The sulfur carrier protein ThiS, here from a Verrucomicrobiota bacterium, offers an antibody a small site of mixed chemistry. Exposed prolines and leucines call for apolar partners, while arginines and an aspartate lie close among them. A binder must cover the greasy surface without burying a charge that has no partner, and must place its own charges with the right sign. ThiS is a small protein that carries sulfur for thiamin biosynthesis.

Nothing here was tested for binding in a laboratory: structures and outcomes alike are a structure prediction model's output. Numbering runs sequentially along each chain shown, so it differs from the usual antibody schemes.

Target, ThiS: MQILLNGEKRALDGPVSVRSLLESLGLAGKPVVVEKNQTALLPRELDSATLAEGDVIEVVQITAGG
Starting antibody, heavy and light variable domains: VH: QVQLQQSGAELMNPGASVKISCKSTGYDVTFESMEWVKQRPGHGLEWMGEIDIFIGLTNHNEKFKGKAIFTADASSNTAYMELSSLTSEDSAVYYCARGDLDEPSSLQYWGQGTLVTVSA VL: DVLMTQTPLSLPVSLGDQASISCRSSQTVSTVPGITFLEWYLQKPGQSPKLLIYKASNRASGVPDRVSGSGSGTDFTLKISRVEAEDLGVYYCFQSLKSPPTFGGGTKLEIK

A model of the two together, with the target as the first chain:
């Protein structure tokens, strides 16, 4: 399965959740904003949202450095 | 340790509006929902909706659209729920609750509850 | 909305008894590949609800071993192996997969 992650193609093994993607990126338990196909996900949705072939995913880690 | 502190009890006239606050302390807040739960005597617990405190995105139980408005002030780690056009059916204890980054769909932390009483 | 049906509505017990509470959902509350978004909460008199079990079977921090959850699909059970006074109160199941998240009607665990 392939997705577009932050503008770059990424291959994934089988059906996975957004939570699983975040874990593979080292972002589990970290403050992030995730958009799936231009729709921002509520924090509660991160565990239940799933990825499909061709999904466009944007992940932004939020820092207090603003 | 996260703590949720809600504003105090309210005695309200029918038709009025009330705004309940819920302040988070004991952590640095980013990307977390605040969720709201109603408990009428004899009716158990009822999920009302949620707001992402950082980006302001909301999700309502359809039953409470038009009754409840959720807002937040991320700089003070405070969420608000405003109830409008109060009737006796709005007399309840209202809780704020939230998960954490590890389990965002679970309500690990609860406020102490805010009693709203609407006079007859 | 997903209807969450708890049985029994009231469960009188003696201290030291085993207790078992059932929760059934009108729709599955599991995803593919099988994460189950079913939780159990206890509300003691005069207190806020407290999370006991998440994802059907995981105990929240500070919850004793005698409290356990099980089940999948639409049928879920909370068990208390030896009831103590601190276990008394109203137990709620809760699904958080389908919007809106919904609670069961509650089961009051009380002394005979």
């Amino acid at each position: 399965m392939q997705i577009l992650l932050n503008g770059e193609k990424r291959a994934l093994d089988g059906p996975v959740s957004v939570r699983s993607l975040l874990e593979s990126l080292g972002l589990a338990g970290k403050p992030v904003v995730v958009e799936k196909n231009q729709t921002a996900l509520l924090p509660r949705e991160l565990d239940s949202a799933t990825l499909a072939e061709g999904d466009v995913i944007e992940v932004v880690q939020i820092t207090a450095g603003g | 340790q996260v703590q949720l502190q809600q504003s105090g009890a309210e005695l309200m006239n029918p038709g009025a509006s009330v705004k309940i606050s819920c302040k988070s302390t004991g952590y640095d807040v980013t990307f977390e929902s605040m969720e709201w739960v109603k408990q009428r005597p004899g009716h158990g617990l009822e999920w009302m909706g949620e707001i992402d405190i950082f980006i302001g995105l909301t999700n309502h139980n359809e039953k409470f659209k038009g009754k409840a408005i959720f807002t937040a002030d991320a700089s003070s780690n405070t969420a608000y729920m405003e109830l409008s056009s109060l009737t006796s059916e709005d007399s309840a204890v209202y809780y704020c609750a939230r998960g954490d980054l590890d389990e965002p769909s679970s309500l690990q932390y609860w406020g102490q509850g805010t009693l709203v009483t609407v006079s007859a | 909305d997903v209807l969450m049906t708890q049985t029994p509505l009231s469960l009188p017990v003696s201290l030291g008894d085993q207790a078992s509470i059932s929760c059934r959902s009108s729709q599955t509350v599991s995803t593919v590949p099988g994460i189950t978004f079913l939780e159990w909460y206890l509300q003691k008199p005069g207190q806020s609800p407290k999370l006991l079990i998440y994802k059907a079977s995981n105990r929240a921090s500070g919850v004793p071993d005698r409290v356990s959850g099980s089940g999948s699909g639409t049928d879920f059970t909370l068990k208390i192996s030896r009831v103590e006074a601190e276990d008394l109160g109203v137990y709620y199941c809760f699904q958080s997969l389908k919007s809106p998240p919904t609670f069961g009607g509650g089961t009051k665990l009380e002394i005979k």

On the target, R19, P43, R44, D47 and S48 lie in helices, while P15, S17, P31, L42 and I62 lie in loops. In the starting model, heavy-chain L57 and N59 pack on target L42, heavy-chain F31 and F54 reach I62, and heavy-chain P104 covers P43. Heavy-chain E50 forms a salt bridge with target R44, and light-chain K55 forms one with D47. Each candidate below is compared with the parent, the best design up to that point.

### Candidate 1: heavy-chain E32L + light-chain T36N

This pair replaces an acid in CDR-H1 with leucine and a threonine in CDR-L1 with asparagine. Predicted binding is improved, and the candidate becomes the parent. Heavy-chain position 32 grazes target P43 both before and after, and light-chain position 36 has no lasting contact in either model. Leucine may suit the proline better than a charged side chain does, but the pair was not separated. Elsewhere, the backbone of heavy-chain D102 gains a hydrogen bond to target R19, while light-chain K55 now sits near that arginine, a pairing of like charges.

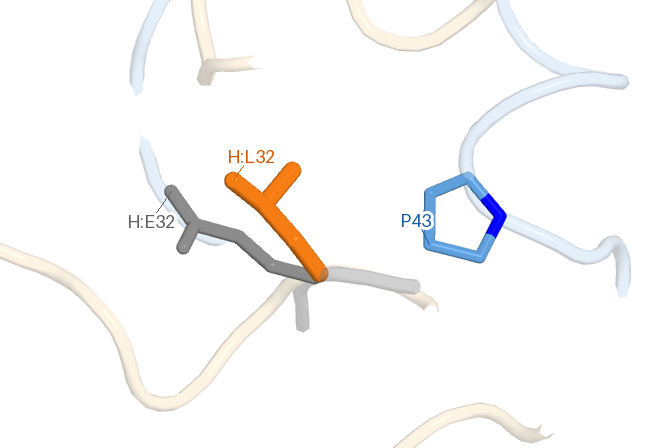
Heavy-chain E32L beside target P43, with the old side chain in gray, the new one in orange and the target residue in blue. The close-ups each come from a single predicted structure, whose polar contacts are dashed; some don't hold up in repeat predictions, and the text doesn't count them.

### Candidate 2: light-chain L97T

Here a CDR-L3 leucine beside target S48 becomes threonine, which is smaller and more polar. The substitution is predicted to diminish binding severely, and the parent stands. In the parent, L97 makes only slight contact with S48; the candidate yields no reliable pose, so its own contacts cannot be read. Lost apolar surface is a possible cause, although so light a contact does not by itself account for so large a drop.

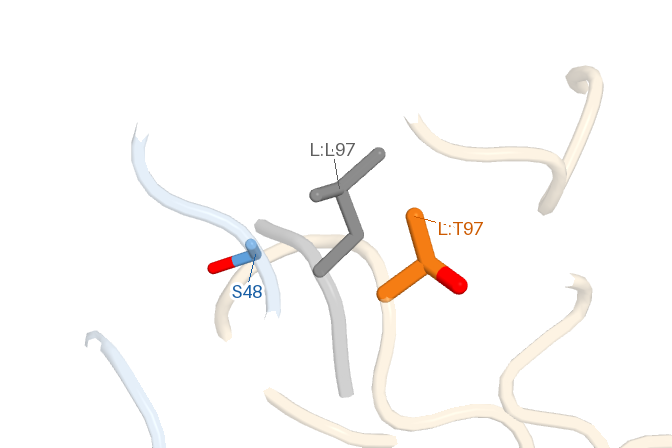
Light-chain L97T beside target S48.

### Candidate 3: heavy-chain L57V + heavy-chain P104E

Two apolar positions change together: L57 in CDR-H2 is shortened to valine, and P104 in CDR-H3 becomes glutamate. Predicted binding is greatly reduced, so neither substitution is carried forward. In the parent, L57 covers target A40 and L42, while P104 rests against P43. The model offers no dependable placement for the replacements. A plausible reason is that glutamate puts a negative charge where proline met proline, with target D47 nearby, but the share owed to the shorter valine is unknown.

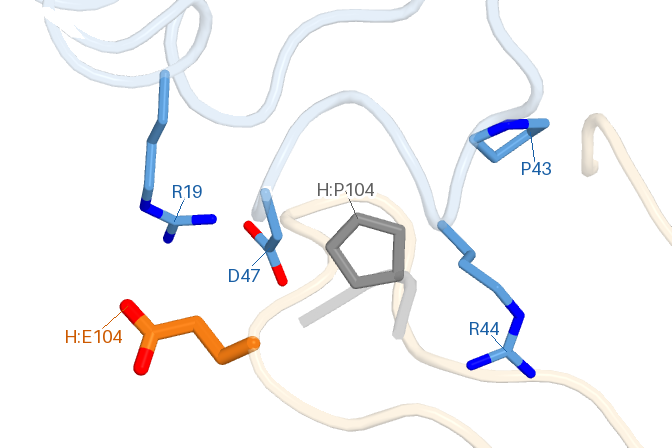
Heavy-chain P104E laid onto the earlier design's pose, near target R19, P43, R44 and D47.

### Candidate 4: light-chain P33D + light-chain S96G

The light chain takes an aspartate for proline in CDR-L1 and a glycine for serine in CDR-L3. Together they are predicted to boost binding, and both enter the parent. Position 33 had no steady partner; D33 now lightly meets target S17, a polar residue that an acid can plausibly accompany. G96 stays at the edge of target R44, much as S96 did, while light-chain F94 newly packs on that arginine. There are losses too: the heavy-chain E50 salt bridge with R44 and the D102 backbone hydrogen bond to R19 both disappear. Which substitution matters more cannot be told.

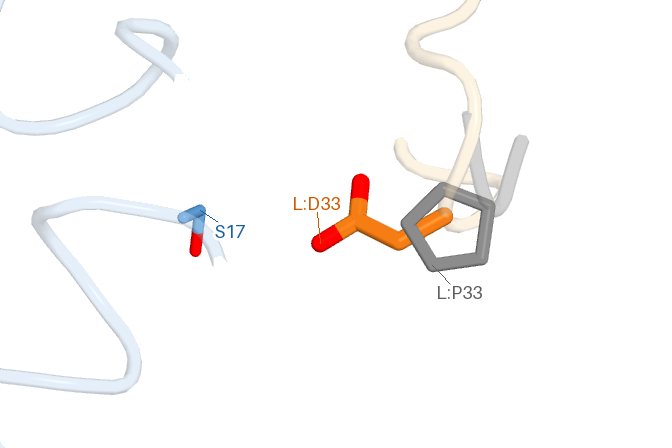
Light-chain P33D beside target S17.

### Candidate 5: light-chain L97V

Position 97 of CDR-L3 is revisited, this time with valine, which is smaller than leucine but still apolar. Predicted binding is improved, and V97 joins the parent. The side chain now packs on target S48 instead of just grazing it, and light-chain V32 gains packing on P15 and S17. Since this substitution stands alone, the gain belongs to it; the likely reason is that valine trims bulk without adding polarity.

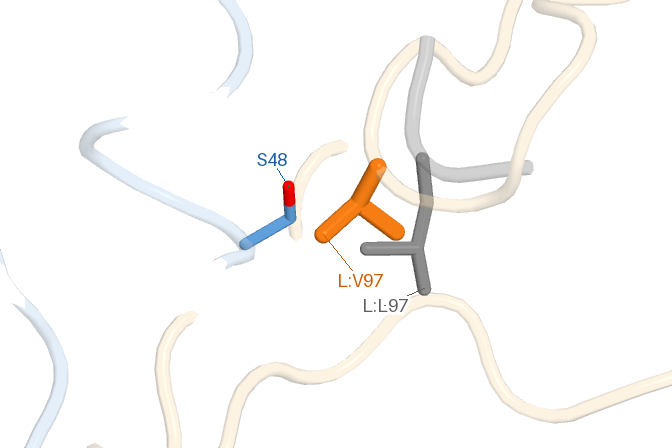
Light-chain L97V beside target S48.

### Candidate 6: heavy-chain T58I + light-chain V97D

One substitution makes CDR-H2 greasier near target L42, and the other puts an acid in CDR-L3 beside S48. The combination is predicted to diminish binding drastically, leaving the parent as it was. T58 had only a light touch on L42, whereas V97 was well packed on S48. Neither new side chain can be placed with confidence. The acid is the more natural suspect, because it would bring a negative charge near target D47, yet the pair does not isolate it.

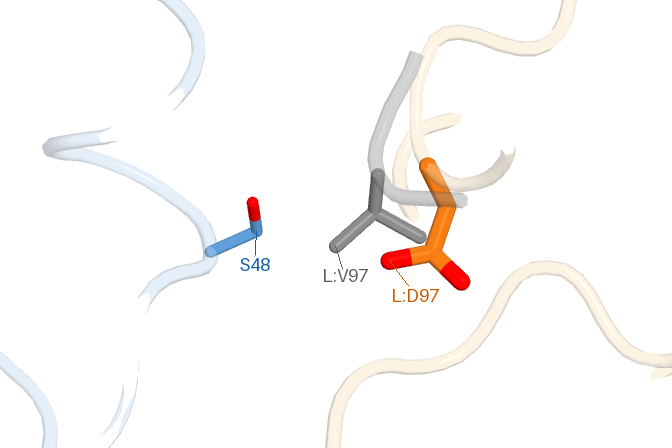
Light-chain V97D beside target S48.

### Candidate 7: heavy-chain I51W + heavy-chain S105E

A CDR-H2 isoleucine grows to tryptophan, and a CDR-H3 serine becomes glutamate. Predicted binding falls by a wide margin, and the parent is retained. Position 51 has no steady target contact with either residue. S105 hydrogen-bonds to target D47 and, through its backbone, to R44. E105 keeps the backbone bond and packs on R44, but its negative charge now lies close to D47, and that repulsion may be costly. Packing also disappears from heavy-chain S33 on P43, heavy-chain L57 on A40 and light-chain F94 on R44. The bulky tryptophan could contribute as well.

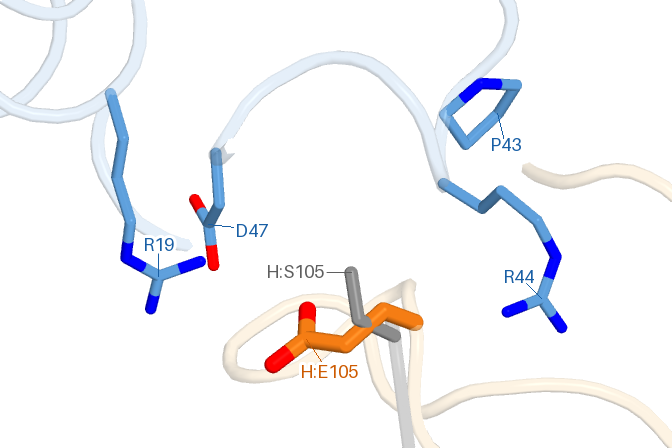
Heavy-chain S105E near target R19, P43, R44 and D47.

### Candidate 8: heavy-chain T30V + light-chain V32L

Both substitutions fall in first CDR loops: threonine to valine on the heavy chain, valine to leucine on the light. Predicted binding is reduced, plainly though not drastically, and neither is kept. T30 brushed target P31, and V30 loses even that. V32 packs on P15, V16, S17 and T50, whereas L32 holds on to T50 alone. The longer side chain seems to fit this group of residues less well, but the two effects remain entangled.

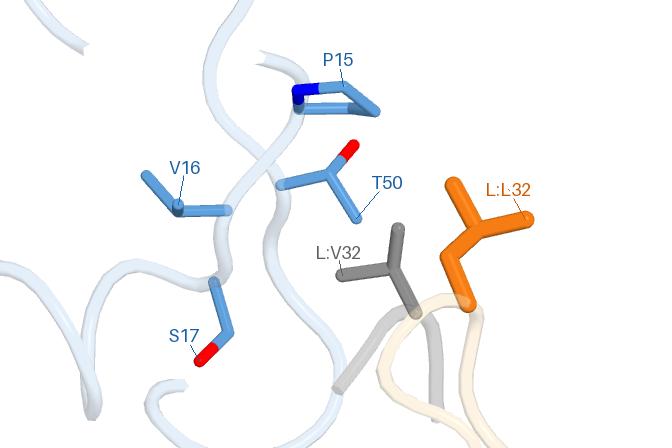
Light-chain V32L near target P15, V16, S17 and T50.

### Candidate 9: heavy-chain E35Y

An acid in CDR-H1 that faces target R44 is exchanged for the neutral, aromatic tyrosine. This single substitution is predicted to diminish binding very strongly, and E35 stays in the parent. E35 both packs on R44 and forms a salt bridge with it; Y35 only skims the arginine. Heavy-chain E50 picks up a salt bridge with R44, but the S105 backbone hydrogen bond and the packing of light-chain F94 on the same residue are gone. The probable cause is that tyrosine has no negative charge to pair with R44, and E50 does not make up for it.

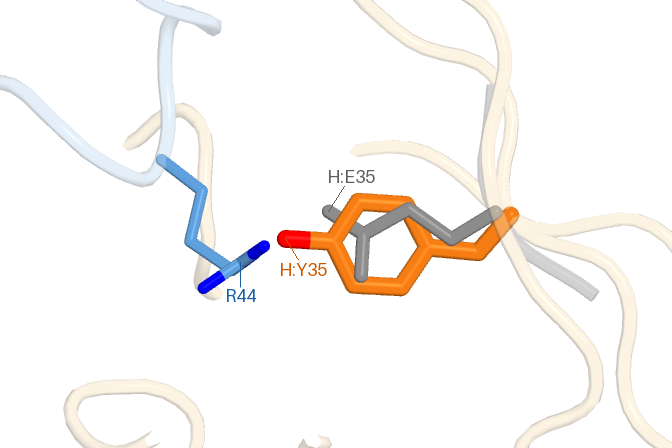
Heavy-chain E35Y beside target R44.

### Candidate 10: heavy-chain E35D

The same CDR-H1 position now takes aspartate, an acid one carbon shorter. Predicted binding is essentially unchanged, so the parent keeps glutamate. D35 preserves the salt bridge with target R44 while giving up the packing, and heavy-chain E50 adds a salt bridge of its own. Light-chain F94 no longer packs on R44. The retained negative charge probably explains why this change is tolerated.

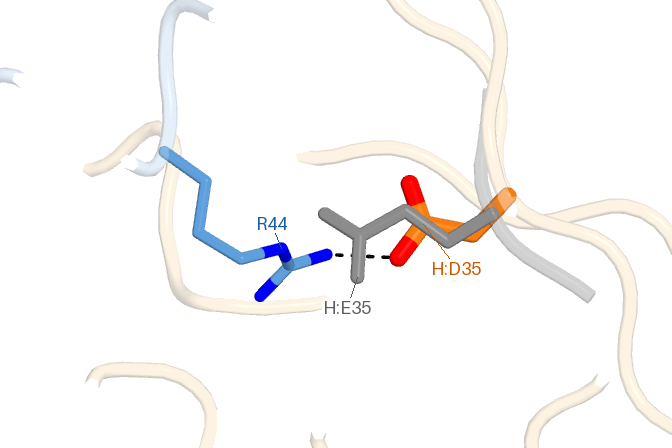
Heavy-chain E35D beside target R44.

### Candidate 11: light-chain T31N

In CDR-L1, a threonine at the edge of target D47 becomes asparagine, which has a longer, amide-bearing side chain. Predicted binding is improved, and N31 passes into the parent. T31 barely met D47; the N31 side chain forms a hydrogen bond to that residue's backbone. A neutral polar group that can reach this backbone is the likely source of the gain, and no other substitution shares the credit.

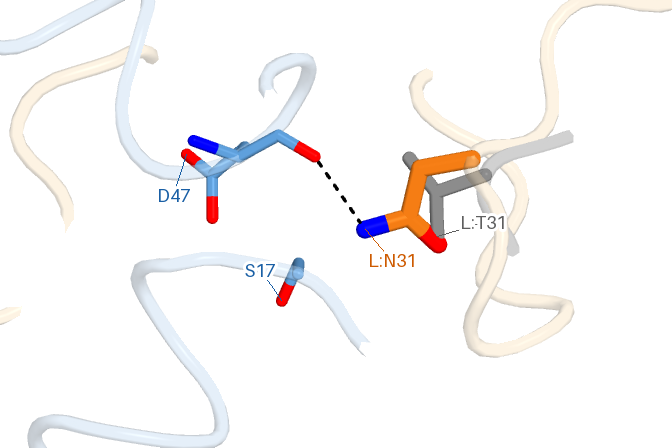
Light-chain T31N near target S17 and D47.

### Candidate 12: heavy-chain V29S

Near the start of CDR-H1, an apolar valine gives way to the small, polar serine. Predicted binding stays level, and the parent is not replaced. Neither residue has a steady target contact, which fits the flat outcome. Heavy-chain F31 does lose its packing on target P43, with no visible penalty.

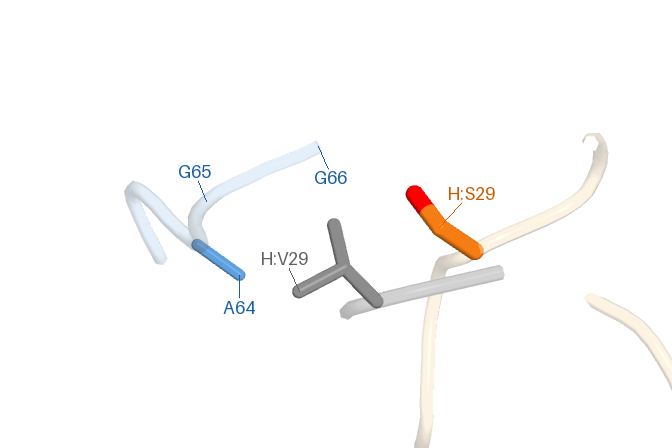
Heavy-chain V29S near target A64, G65 and G66.

### Candidate 13: light-chain V97L

Leucine returns to position 97 of CDR-L3, now in a light chain that carries N31. The model sees no meaningful difference in binding, and V97 remains. V97 packs on target S48; L97 packs on S48 and D47. Both side chains are apolar, which may be why they are interchangeable here.

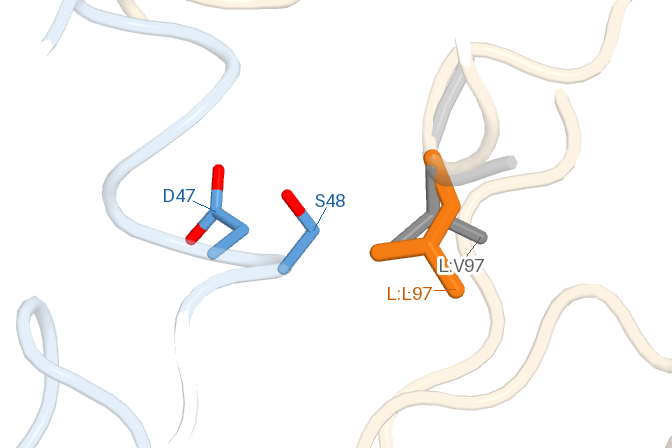
Light-chain V97L near target D47 and S48.

### Candidate 14: heavy-chain D102E

This CDR-H3 substitution lengthens an acid without altering its charge. Predicted binding is about the same, and D102 is kept. D102 lightly touches target G29, while E102 lightly touches R19 instead. F31 again gives up its packing on P43. Exchanging one slight contact for another, at constant charge, is consistent with little change.

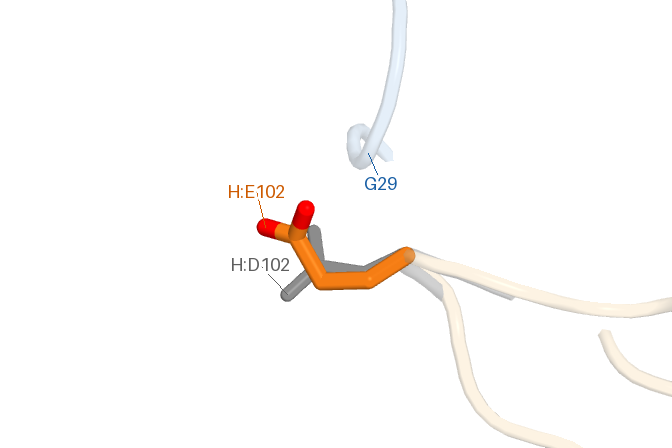
Heavy-chain D102E near target G29.

### Candidate 15: heavy-chain D52S

In CDR-H2, an acid at the margin of target L42 and P43 becomes a small neutral serine. Predicted binding holds steady, and the parent keeps D52. S52 still brushes L42 but leaves P43, and F31 loses its P43 packing here as well. The acid had no charged partner on the target, so little was probably at stake in removing it.

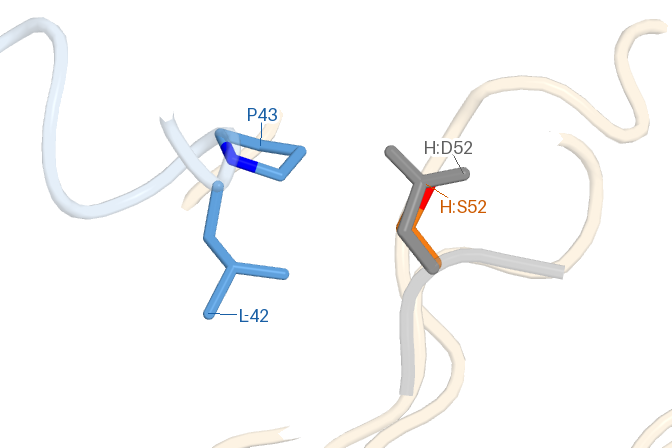
Heavy-chain D52S near target L42 and P43.

### The overall best

The best design is the parent that emerged from candidate 11. It carries heavy-chain E32L and light-chain T31N, P33D, T36N, S96G and L97V, and its predicted binding is far better than that of the starting antibody.

Best design, heavy and light variable domains: VH: QVQLQQSGAELMNPGASVKISCKSTGYDVTFLSMEWVKQRPGHGLEWMGEIDIFIGLTNHNEKFKGKAIFTADASSNTAYMELSSLTSEDSAVYYCARGDLDEPSSLQYWGQGTLVTVSA VL: DVLMTQTPLSLPVSLGDQASISCRSSQTVSNVDGINFLEWYLQKPGQSPKLLIYKASNRASGVPDRVSGSGSGTDFTLKISRVEAEDLGVYYCFQGVKSPPTFGGGTKLEIK

In its confidently modelled interface, the D33 side chain hydrogen-bonds to target S17, and the G96 backbone hydrogen-bonds to R44.

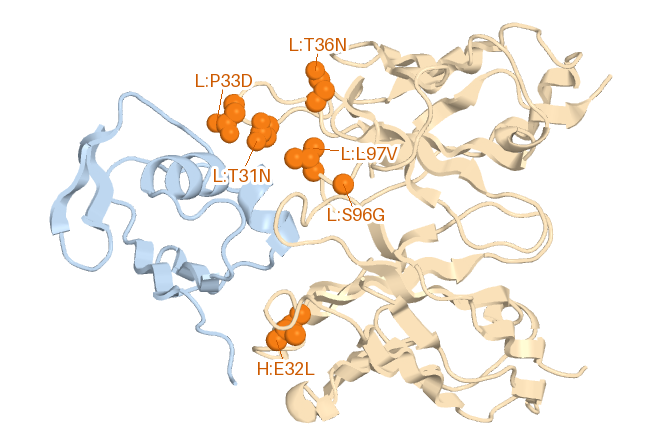
The whole final complex, with the target in pale blue, the binder in pale orange and the side chains that differ from the start as orange spheres.

### What this target wants from a binder

The predictions favor a negative charge facing target R44. At heavy-chain position 35, glutamate and aspartate perform alike, while tyrosine is much weaker. Around target D47 they favor neutral polar groups: asparagine at light-chain 31, and serine at heavy-chain 105. Glutamate at 105 fared badly, though alongside a tryptophan at 51.

Light-chain position 97, against S48, calls for an apolar side chain. Valine and leucine are equivalent in the later design, although valine was better in the earlier one; threonine is much weaker, and aspartate failed in a pair. Valine at light-chain 32 covers P15, V16, S17 and T50, and leucine there looks less suitable, with the doubt that it was tried together with T30V. Aspartate at light-chain 33 suits S17, but it arrived with S96G.

On the heavy chain, L57 over A40 and L42 and P104 over P43 appear worth keeping apolar, though they were only changed together. Positions 29, 52 and 102 tolerate the modest changes tried. The packing of F31 on P43 can also lapse without a predicted cost. Above all, avoid placing an acid near D47 or taking away the negative charge that faces R44.